Engineer: How does a small binder cover a patch of greasy and aromatic side chains while accommodating the charged and polar ones around it? That is the problem posed by a largely helical site on a STAS domain-containing protein from Wohlfahrtiimonas.

The target sequence is: MSDCLKATGQGVYQLIGEFNKFTIPEYDRVIRTAFKNEAPSLLSLNAVSRCDSAFVALLISYKHDYPSLALDAIPEQLSKLLMLYNVANWFTH

The starting minibinder, 63 residues long, is: MSEKVKKEVKFILKYNGKGLKDIAKLLPAKLAKAIFAGIAYSPDLSPEDIAEVADAVYEEVNK

Predicted complex (target, then binder):
Amino acid sequence: MSDCLKATGQGVYQLIGEFNKFTIPEYDRVIRTAFKNEAPSLLSLNAVSRCDSAFVALLISYKHDYPSLALDAIPEQLSKLLMLYNVANWFTH
Amino acid sequence: MSEKVKKEVKFILKYNGKGLKDIAKLLPAKLAKAIFAGIAYSPDLSPEDIAEVADAVYEEVNK
């Protein structure tokens, strides 16, 4: 079983591991199943070890489906990508 | 379009399709294609191939 997600309750989740175009297909399936059971309000990213533009696309899709979603503990690399793509304010404000 | 470009386009569309449409809808085309190029990045693809993948993904999600 993939250990990419930890639910801490009340819509709070921690994402765990390396998120790229090769891992995201399986991780997304697991994560969306959890989100259907309990809609996310906050995703903590402090345990995300590596991420890329595919992860940005994934987060945009989650924000579209769950408009109140916020991110916490955004890795510096991801913050730079969000700023590069002009979407940083979608998640931090 | 080469076979490896076609494979990469199909891979991206299969696994990121929903988010890709949102990106194309909500961002200017230049930024959307930049994201698609970042997703397509691979040491096995030339810069020209990566741009072709990004363009093809953009075209497909706007149908």
């Amino acid at each position: 079983m993939s250990d990419c997600l930890k639910a801490t309750g009340q819509g709070v989740y921690q994402l765990i591991g390396e998120f790229n175009k090769f891992t995201i297909p399986e991780y997304d399936r697991v994560i969306r199943t959890a989100f259907k059971n309990e809609a996310p309000s906050l995703l903590s990213l402090n345990a995300v070890s590596r991420c890329d533009s595919a992860f940005v696309a994934l987060l945009i899709s989650y924000k579209h489906d769950y408009p109140s979603l916020a991110l916490d503990a955004i890795p510096e690399q991801l913050s730079k990508l969000l700023m590069l793509y002009n979407v940083a304010n979608w998640f931090t404000h | 379009m080469s076979e490896k470009v076609k494979k990469e386009v199909k891979f991206i569309l299969k696994y990121n399709g929903k988010g890709l449409k949102d990106i194309a809808k909500l961002l200017p085309a230049k930024l959307a294609k930049a994201i698609f190029a970042g997703i397509a990045y691979s040491p096995d693809l030339s810069p020209e191939d990566i741009a072709e993948v990004a363009d093809a993904v953009y075209e497909e999600v706007n149908k």

Analyst: Every structure and every effect on binding here is computed rather than measured, a judgment drawn from a modelled interface. All substitutions are in the binder, and each mutant is compared with the baseline, the best design so far.

Engineer: Ile39, in binder helix 2, rests against target Lys21, Ser53 and Ala54, with a backbone hydrogen bond to Lys21. Does p.Ile39Lys make the binder stickier?

Analyst: No, it is predicted to be far less sticky, so Ile39 stays. No reliable bound arrangement emerges. Lysine probably puts a charge in a snug spot beside the target's own positive Lys21.

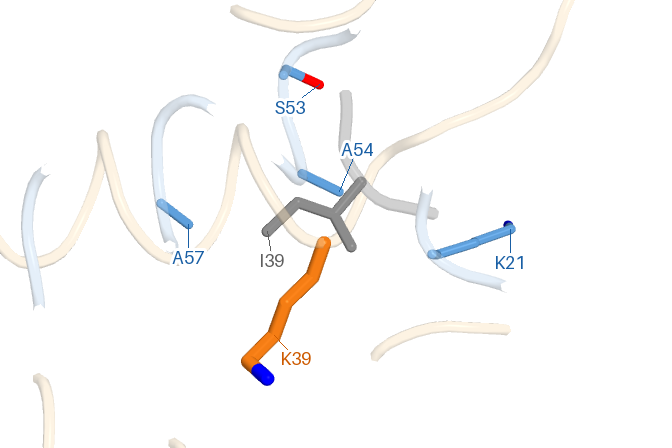
Binder p.Ile39Lys, with the old side chain gray, the new one orange, and target Lys21, Ser53, Ala54 and Ala57 blue. These views use one predicted model apiece and draw its polar contacts as dashes; the text counts only contacts that most of the models share.

Engineer: Asp22, in binder helix 1, touches and hydrogen-bonds to target His64. True or false: p.Asp22Val would boost affinity.

Analyst: True, predicted affinity goes up, and this becomes the baseline. Valine gives up the hydrogen bond but contacts target Ile60 as well as His64. This partly nonpolar spot may prefer an uncharged residue.

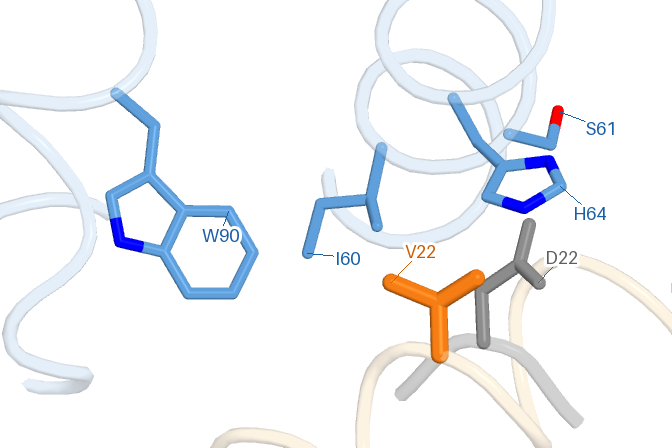
Binder p.Asp22Val with target Ile60, Ser61, His64 and Trp90.

Engineer: Ala34, in binder helix 2, only grazes target Tyr85. Which way does p.Ala34Phe shift affinity?

Analyst: Downward in the prediction, so Ala34 stays. The ring reaches target Leu84 and Tyr85, and binder Leu31 gains contact with Tyr85. Those added contacts do not explain the loss.

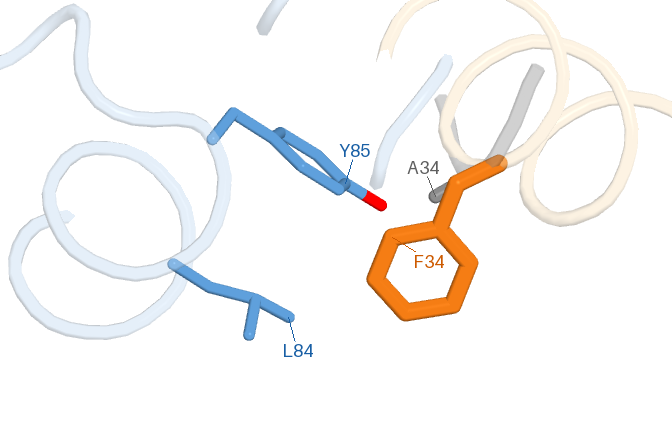
Binder p.Ala34Phe beside target Leu84 and Tyr85.

Engineer: Neighboring Ile35 leans on target Tyr85. Does p.Ile35Val make the binder stickier?

Analyst: No, it is modelled as about equally sticky, and Ile35 remains. Valine still reaches Tyr85, so the extra carbon seems dispensable.

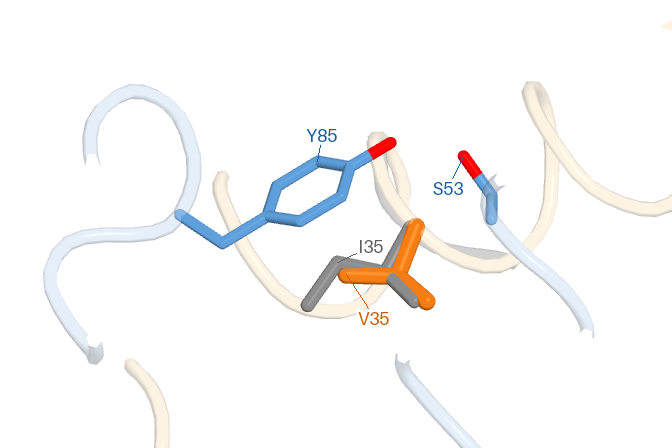
Binder p.Ile35Val with target Ser53 and Tyr85.

Engineer: Lys18, in binder helix 1, touches target His64 and Asp65, forming a salt bridge with the latter. True or false: p.Lys18Asn would raise affinity.

Analyst: False; computed affinity stays level, and Lys18 is kept. Asparagine has no lasting target contact, while binder Ala34 settles against target Tyr85. The salt bridge apparently contributes little.

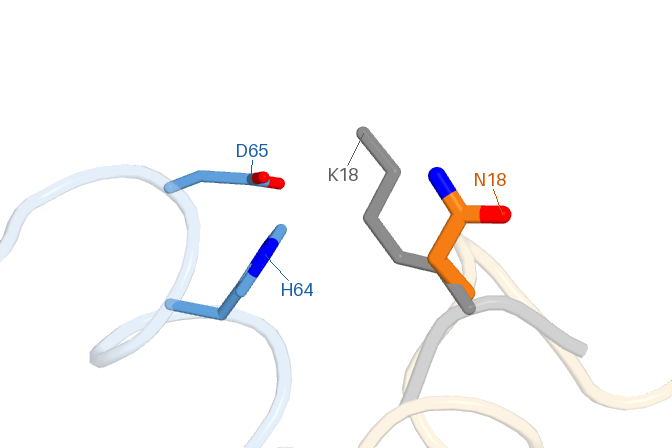
Binder p.Lys18Asn near target His64 and Asp65.

Engineer: Binder Ile23, in helix 1, contacts target Ala57 and Ile60, and binder Leu27, in the following loop, contacts target Val87 and Trp90. Predict the direction for p.Ile23Arg + p.Leu27Pro.

Analyst: Downward; expected affinity drops steeply, and neither is kept. The binder can no longer be placed with confidence. Arginine may bury a charge and proline may distort the loop, but their effects cannot be separated.

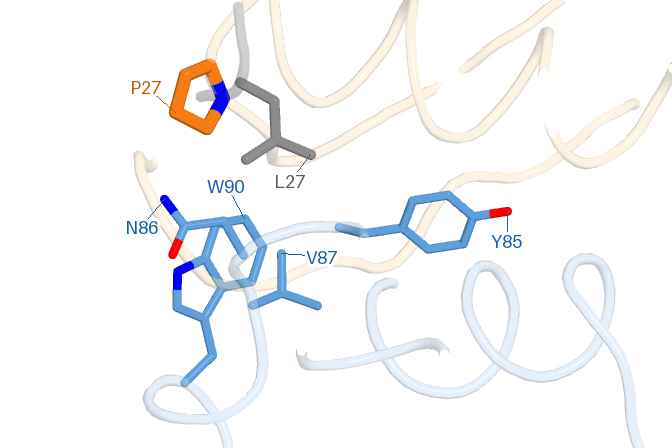
Binder p.Leu27Pro, with the mutant laid onto the earlier pose, beside target Tyr85, Asn86, Val87 and Trp90.

Engineer: Gly19, in binder helix 1, scarcely reaches target Ala57, Ile60 and Ser61. Is the binder stickier with p.Gly19Tyr?

Analyst: Yes, it is predicted to be stickier, and Tyr19 joins the baseline. It lies against target Ile24, Ala57, Leu58 and Ser61, probably filling space that glycine leaves empty. Binder Leu26 gains target His64, and binder Leu31 and Ala34 gain target Tyr85, although the Lys18 salt bridge and Val22's contact with target Ile60 disappear.

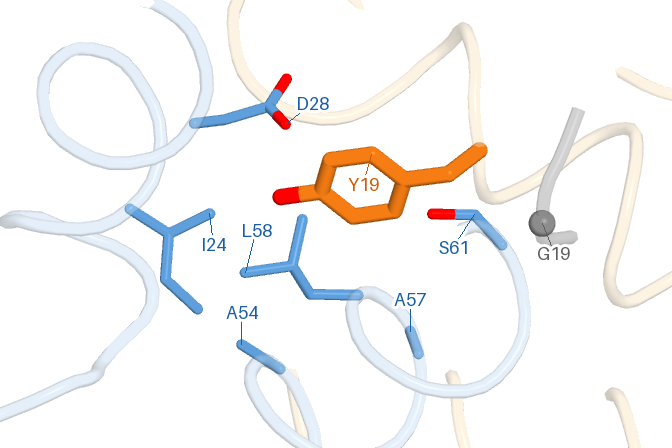
Binder p.Gly19Tyr among target Ile24, Asp28, Ala57, Leu58 and Ser61.

Engineer: Binder Ile23 still sits on target Ala57 and Ile60. True or false: p.Ile23Val would boost affinity.

Analyst: True, modelled affinity rises, and Val23 is carried forward. It touches the same residues, so the contacts offer no clear explanation. Perhaps a smaller branched side chain fits more comfortably.

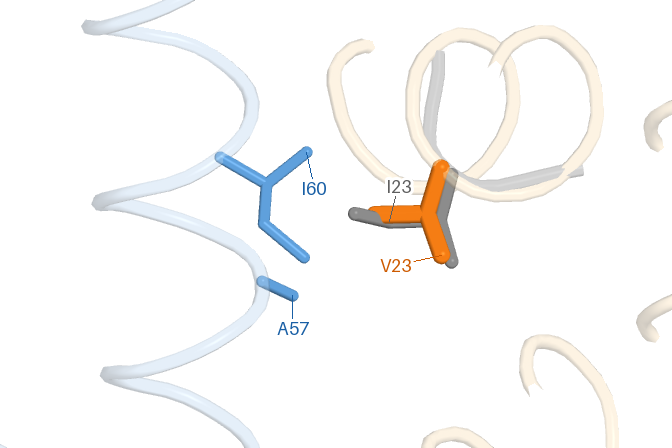
Binder p.Ile23Val against target Ala57 and Ile60.

Engineer: Binder Ile39 contacts target Lys21, Ser53 and Ala54. Where does p.Ile39Trp send affinity?

Analyst: Sharply downward in the prediction, so Ile39 stays. Tryptophan keeps the backbone hydrogen bond and touches target Lys21, Ala54 and Ala57, but leaves Ser53, while binder Tyr19 loses target Ser61. The ring is probably too bulky for the binder to sit properly.

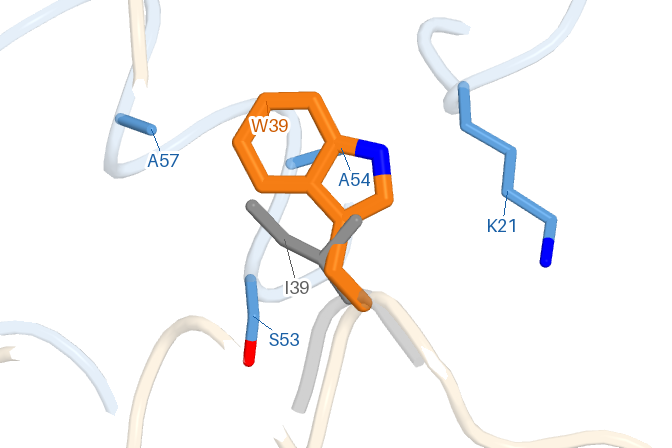
Binder p.Ile39Trp with target Lys21, Ser53, Ala54 and Ala57.

Engineer: Leu31, in binder helix 2, rests on target Tyr85. Does p.Leu31Asp make the binder stickier?

Analyst: No, it is computed to be much less sticky, and Leu31 stays. No dependable binding geometry appears. Short aspartate may hold its charge too near the aromatic ring, and it also tends to destabilize helices.

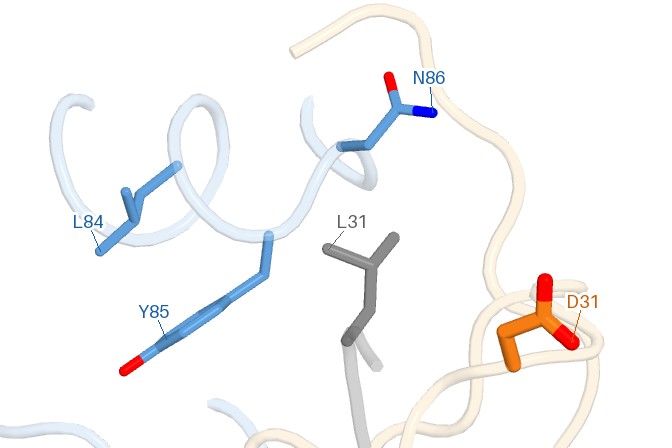
Binder p.Leu31Asp, laid onto the earlier pose, beside target Leu84, Tyr85 and Asn86.

Engineer: In binder helix 1, Tyr15 touches target Pro25 and Val22 touches target His64. True or false: p.Tyr15His + p.Val22Ser would increase affinity.

Analyst: True, predicted affinity goes up, and both enter the baseline. His15 only brushes Pro25. Ser22 contacts target Ser61 and His64, hydrogen-bonding to the latter, while binder Tyr19 loses Ser61. Regaining that bond without aspartate's charge may help, but neither substitution can take the credit alone.

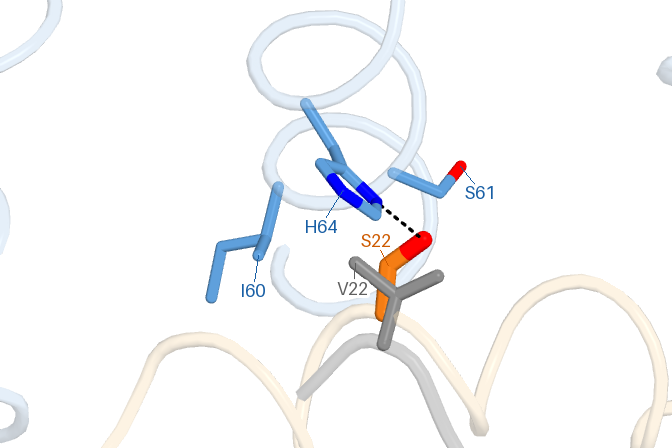
Binder p.Val22Ser with target Ile60, Ser61 and His64.

Engineer: Asn16, in binder helix 1, contacts target Lys21. Predict how p.Asn16Met shifts affinity.

Analyst: Upward; affinity is expected to rise, and Met16 is adopted. It reaches target Ile24 and Ala54 besides Lys21, plausibly covering more nonpolar surface. Binder His15 now rests on target Pro25, and binder Lys18 forms a salt bridge with target Asp28, though close to the target's positive Arg32.

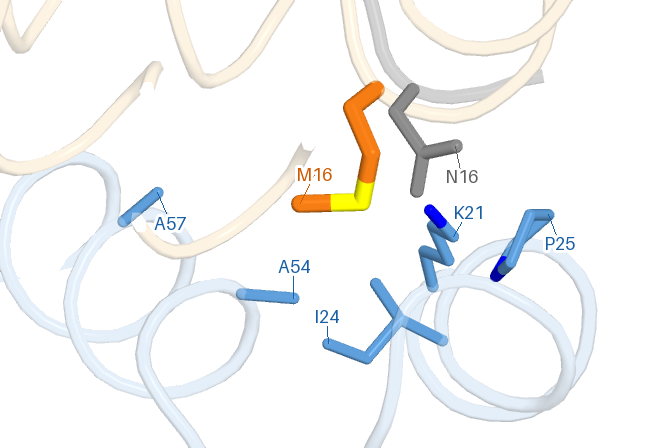
Binder p.Asn16Met among target Lys21, Ile24, Pro25 and Ala54.

Engineer: With Met16 on target Lys21, Ile24 and Ala54, does p.Met16Leu make the binder stickier?

Analyst: No, about equally sticky by prediction, so Met16 remains. Leucine trades target Ala54 for Pro25, which binder His15 lets go. Either hydrophobic side chain seems able to cover Ile24.

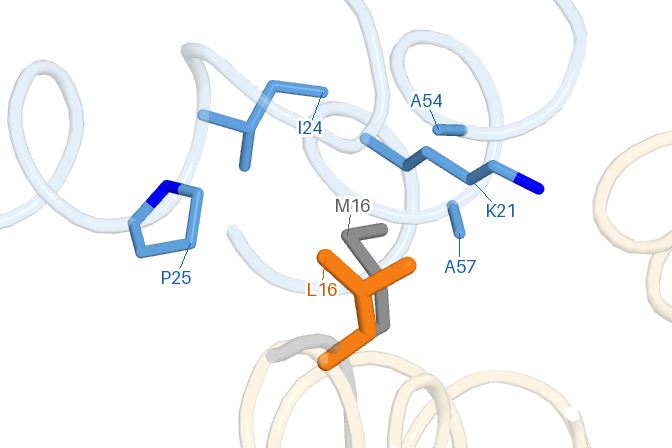
Binder p.Met16Leu among target Lys21, Ile24, Pro25 and Ala54.

Engineer: Binder Leu31 still lies against target Tyr85. True or false: p.Leu31Glu would boost affinity.

Analyst: False; modelled affinity stays level, and Leu31 is retained. Glutamate keeps the Tyr85 contact and hydrogen-bonds to target Asn86. Charge alone therefore seems not to explain the aspartate result. Glutamate's longer reach and better fit to helices may matter, though the baseline also differs.

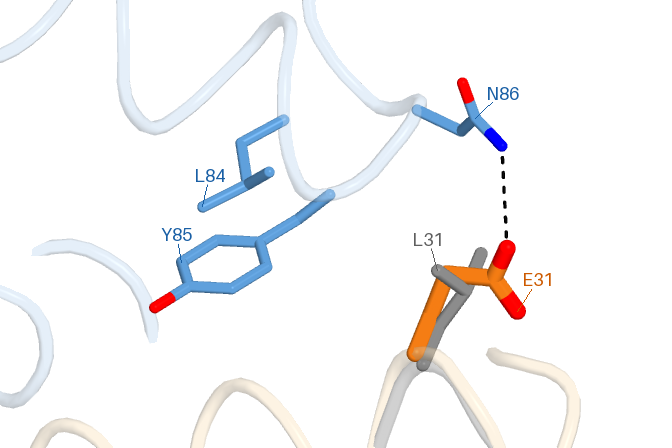
Binder p.Leu31Glu beside target Leu84, Tyr85 and Asn86.

Engineer: Lys25, in binder helix 1, touches target His64. Which way does p.Lys25Ile move affinity?

Analyst: Neither way; it is predicted to be essentially unchanged, and Lys25 stays. Isoleucine also touches His64, and its greasiness apparently adds nothing.

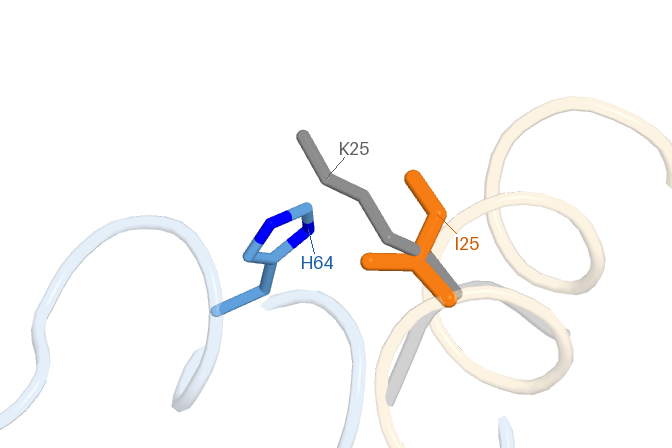
Binder p.Lys25Ile next to target His64.

Engineer: Phe11, in binder helix 1, lies on target Lys21 and Phe22. Does p.Phe11Ser make the binder stickier?

Analyst: No, it is computed to be about as sticky, and Phe11 stays. Serine just skims Lys21. Binder Lys25 loses target His64, and binder Ile39 loses its backbone hydrogen bond. Binder His15 picks up Phe22, which may compensate.

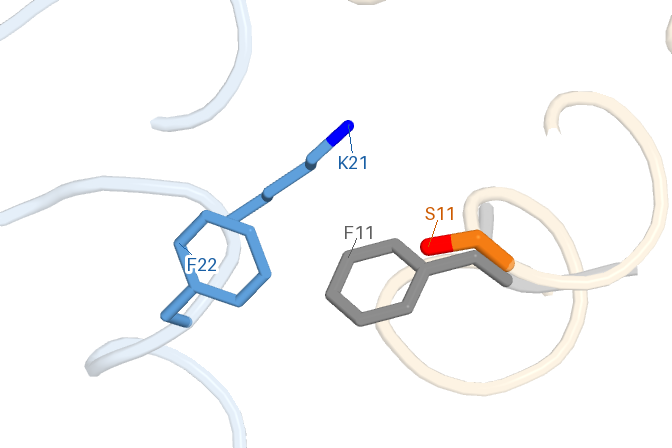
Binder p.Phe11Ser with target Lys21 and Phe22.

Engineer: Binder Tyr19 now contacts target Ile24, Asp28, Ala57, Leu58 and Ser61, hydrogen-bonding to Asp28. True or false: p.Tyr19Asn would raise affinity.

Analyst: False; expected affinity holds level, and Tyr19 remains. Asparagine hydrogen-bonds to Asp28 and Ser61 and rests against Ser61, while binder Lys18 loses its salt bridge to Asp28. Polar bonding may make up for the missing ring.

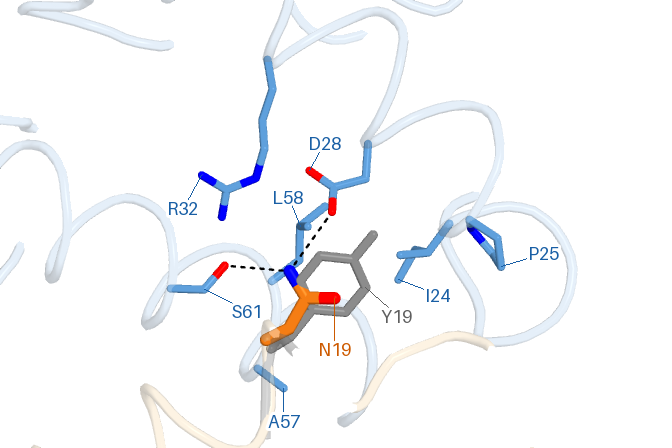
Binder p.Tyr19Asn among target Ile24, Asp28, Ala57, Leu58 and Ser61.

Engineer: Binder Lys25 still touches target His64. Predict the direction for p.Lys25Glu.

Analyst: Neither direction; predicted affinity is about the same, so Lys25 is kept. Glutamate maintains the His64 contact, suggesting that charge matters little here.

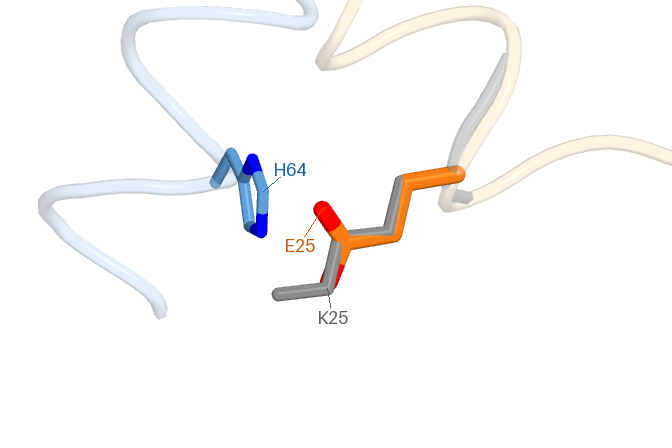
Binder p.Lys25Glu next to target His64.

Engineer: Which design comes out best overall?

Analyst: The one carrying p.Tyr15His + p.Asn16Met + p.Gly19Tyr + p.Asp22Ser + p.Ile23Val relative to the start. It is predicted to bind far better than the starting design, with a confidently modelled interface.

Its sequence is: MSEKVKKEVKFILKHMGKYLKSVAKLLPAKLAKAIFAGIAYSPDLSPEDIAEVADAVYEEVNK

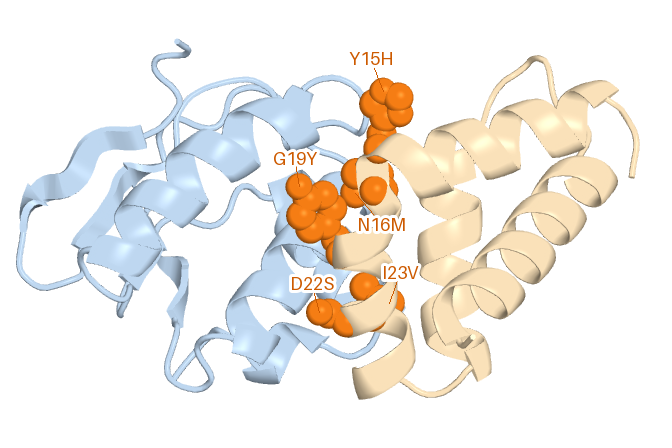
The whole final complex, with the target pale blue, the binder pale orange and side chains that differ from the start as orange spheres.

Engineer: What does this target want from a binder?

Analyst: In binder helix 1, the predictions favor methionine or leucine at 16 against target Ile24, and valine over isoleucine at 23 against target Ala57 and Ile60. At 19 they favor a side chain that engages target Asp28 and Ser61, whether tyrosine or asparagine. At 22 they favor a small uncharged residue beside target His64, with serine assessed only alongside binder His15. Binder Leu26 and Leu27 cover target Trp90, while Leu31, Ala34 and Ile35 gather around target Tyr85. Against target Ser53 and Ala54, isoleucine is the preferred residue at binder position 39.

Binder positions 11, 18, 25 and 35 tolerate the substitutions tried. The predictions argue against lysine or tryptophan at 39, phenylalanine at 34, arginine at 23 combined with proline at 27, and aspartate at 31, where the longer glutamate is tolerated.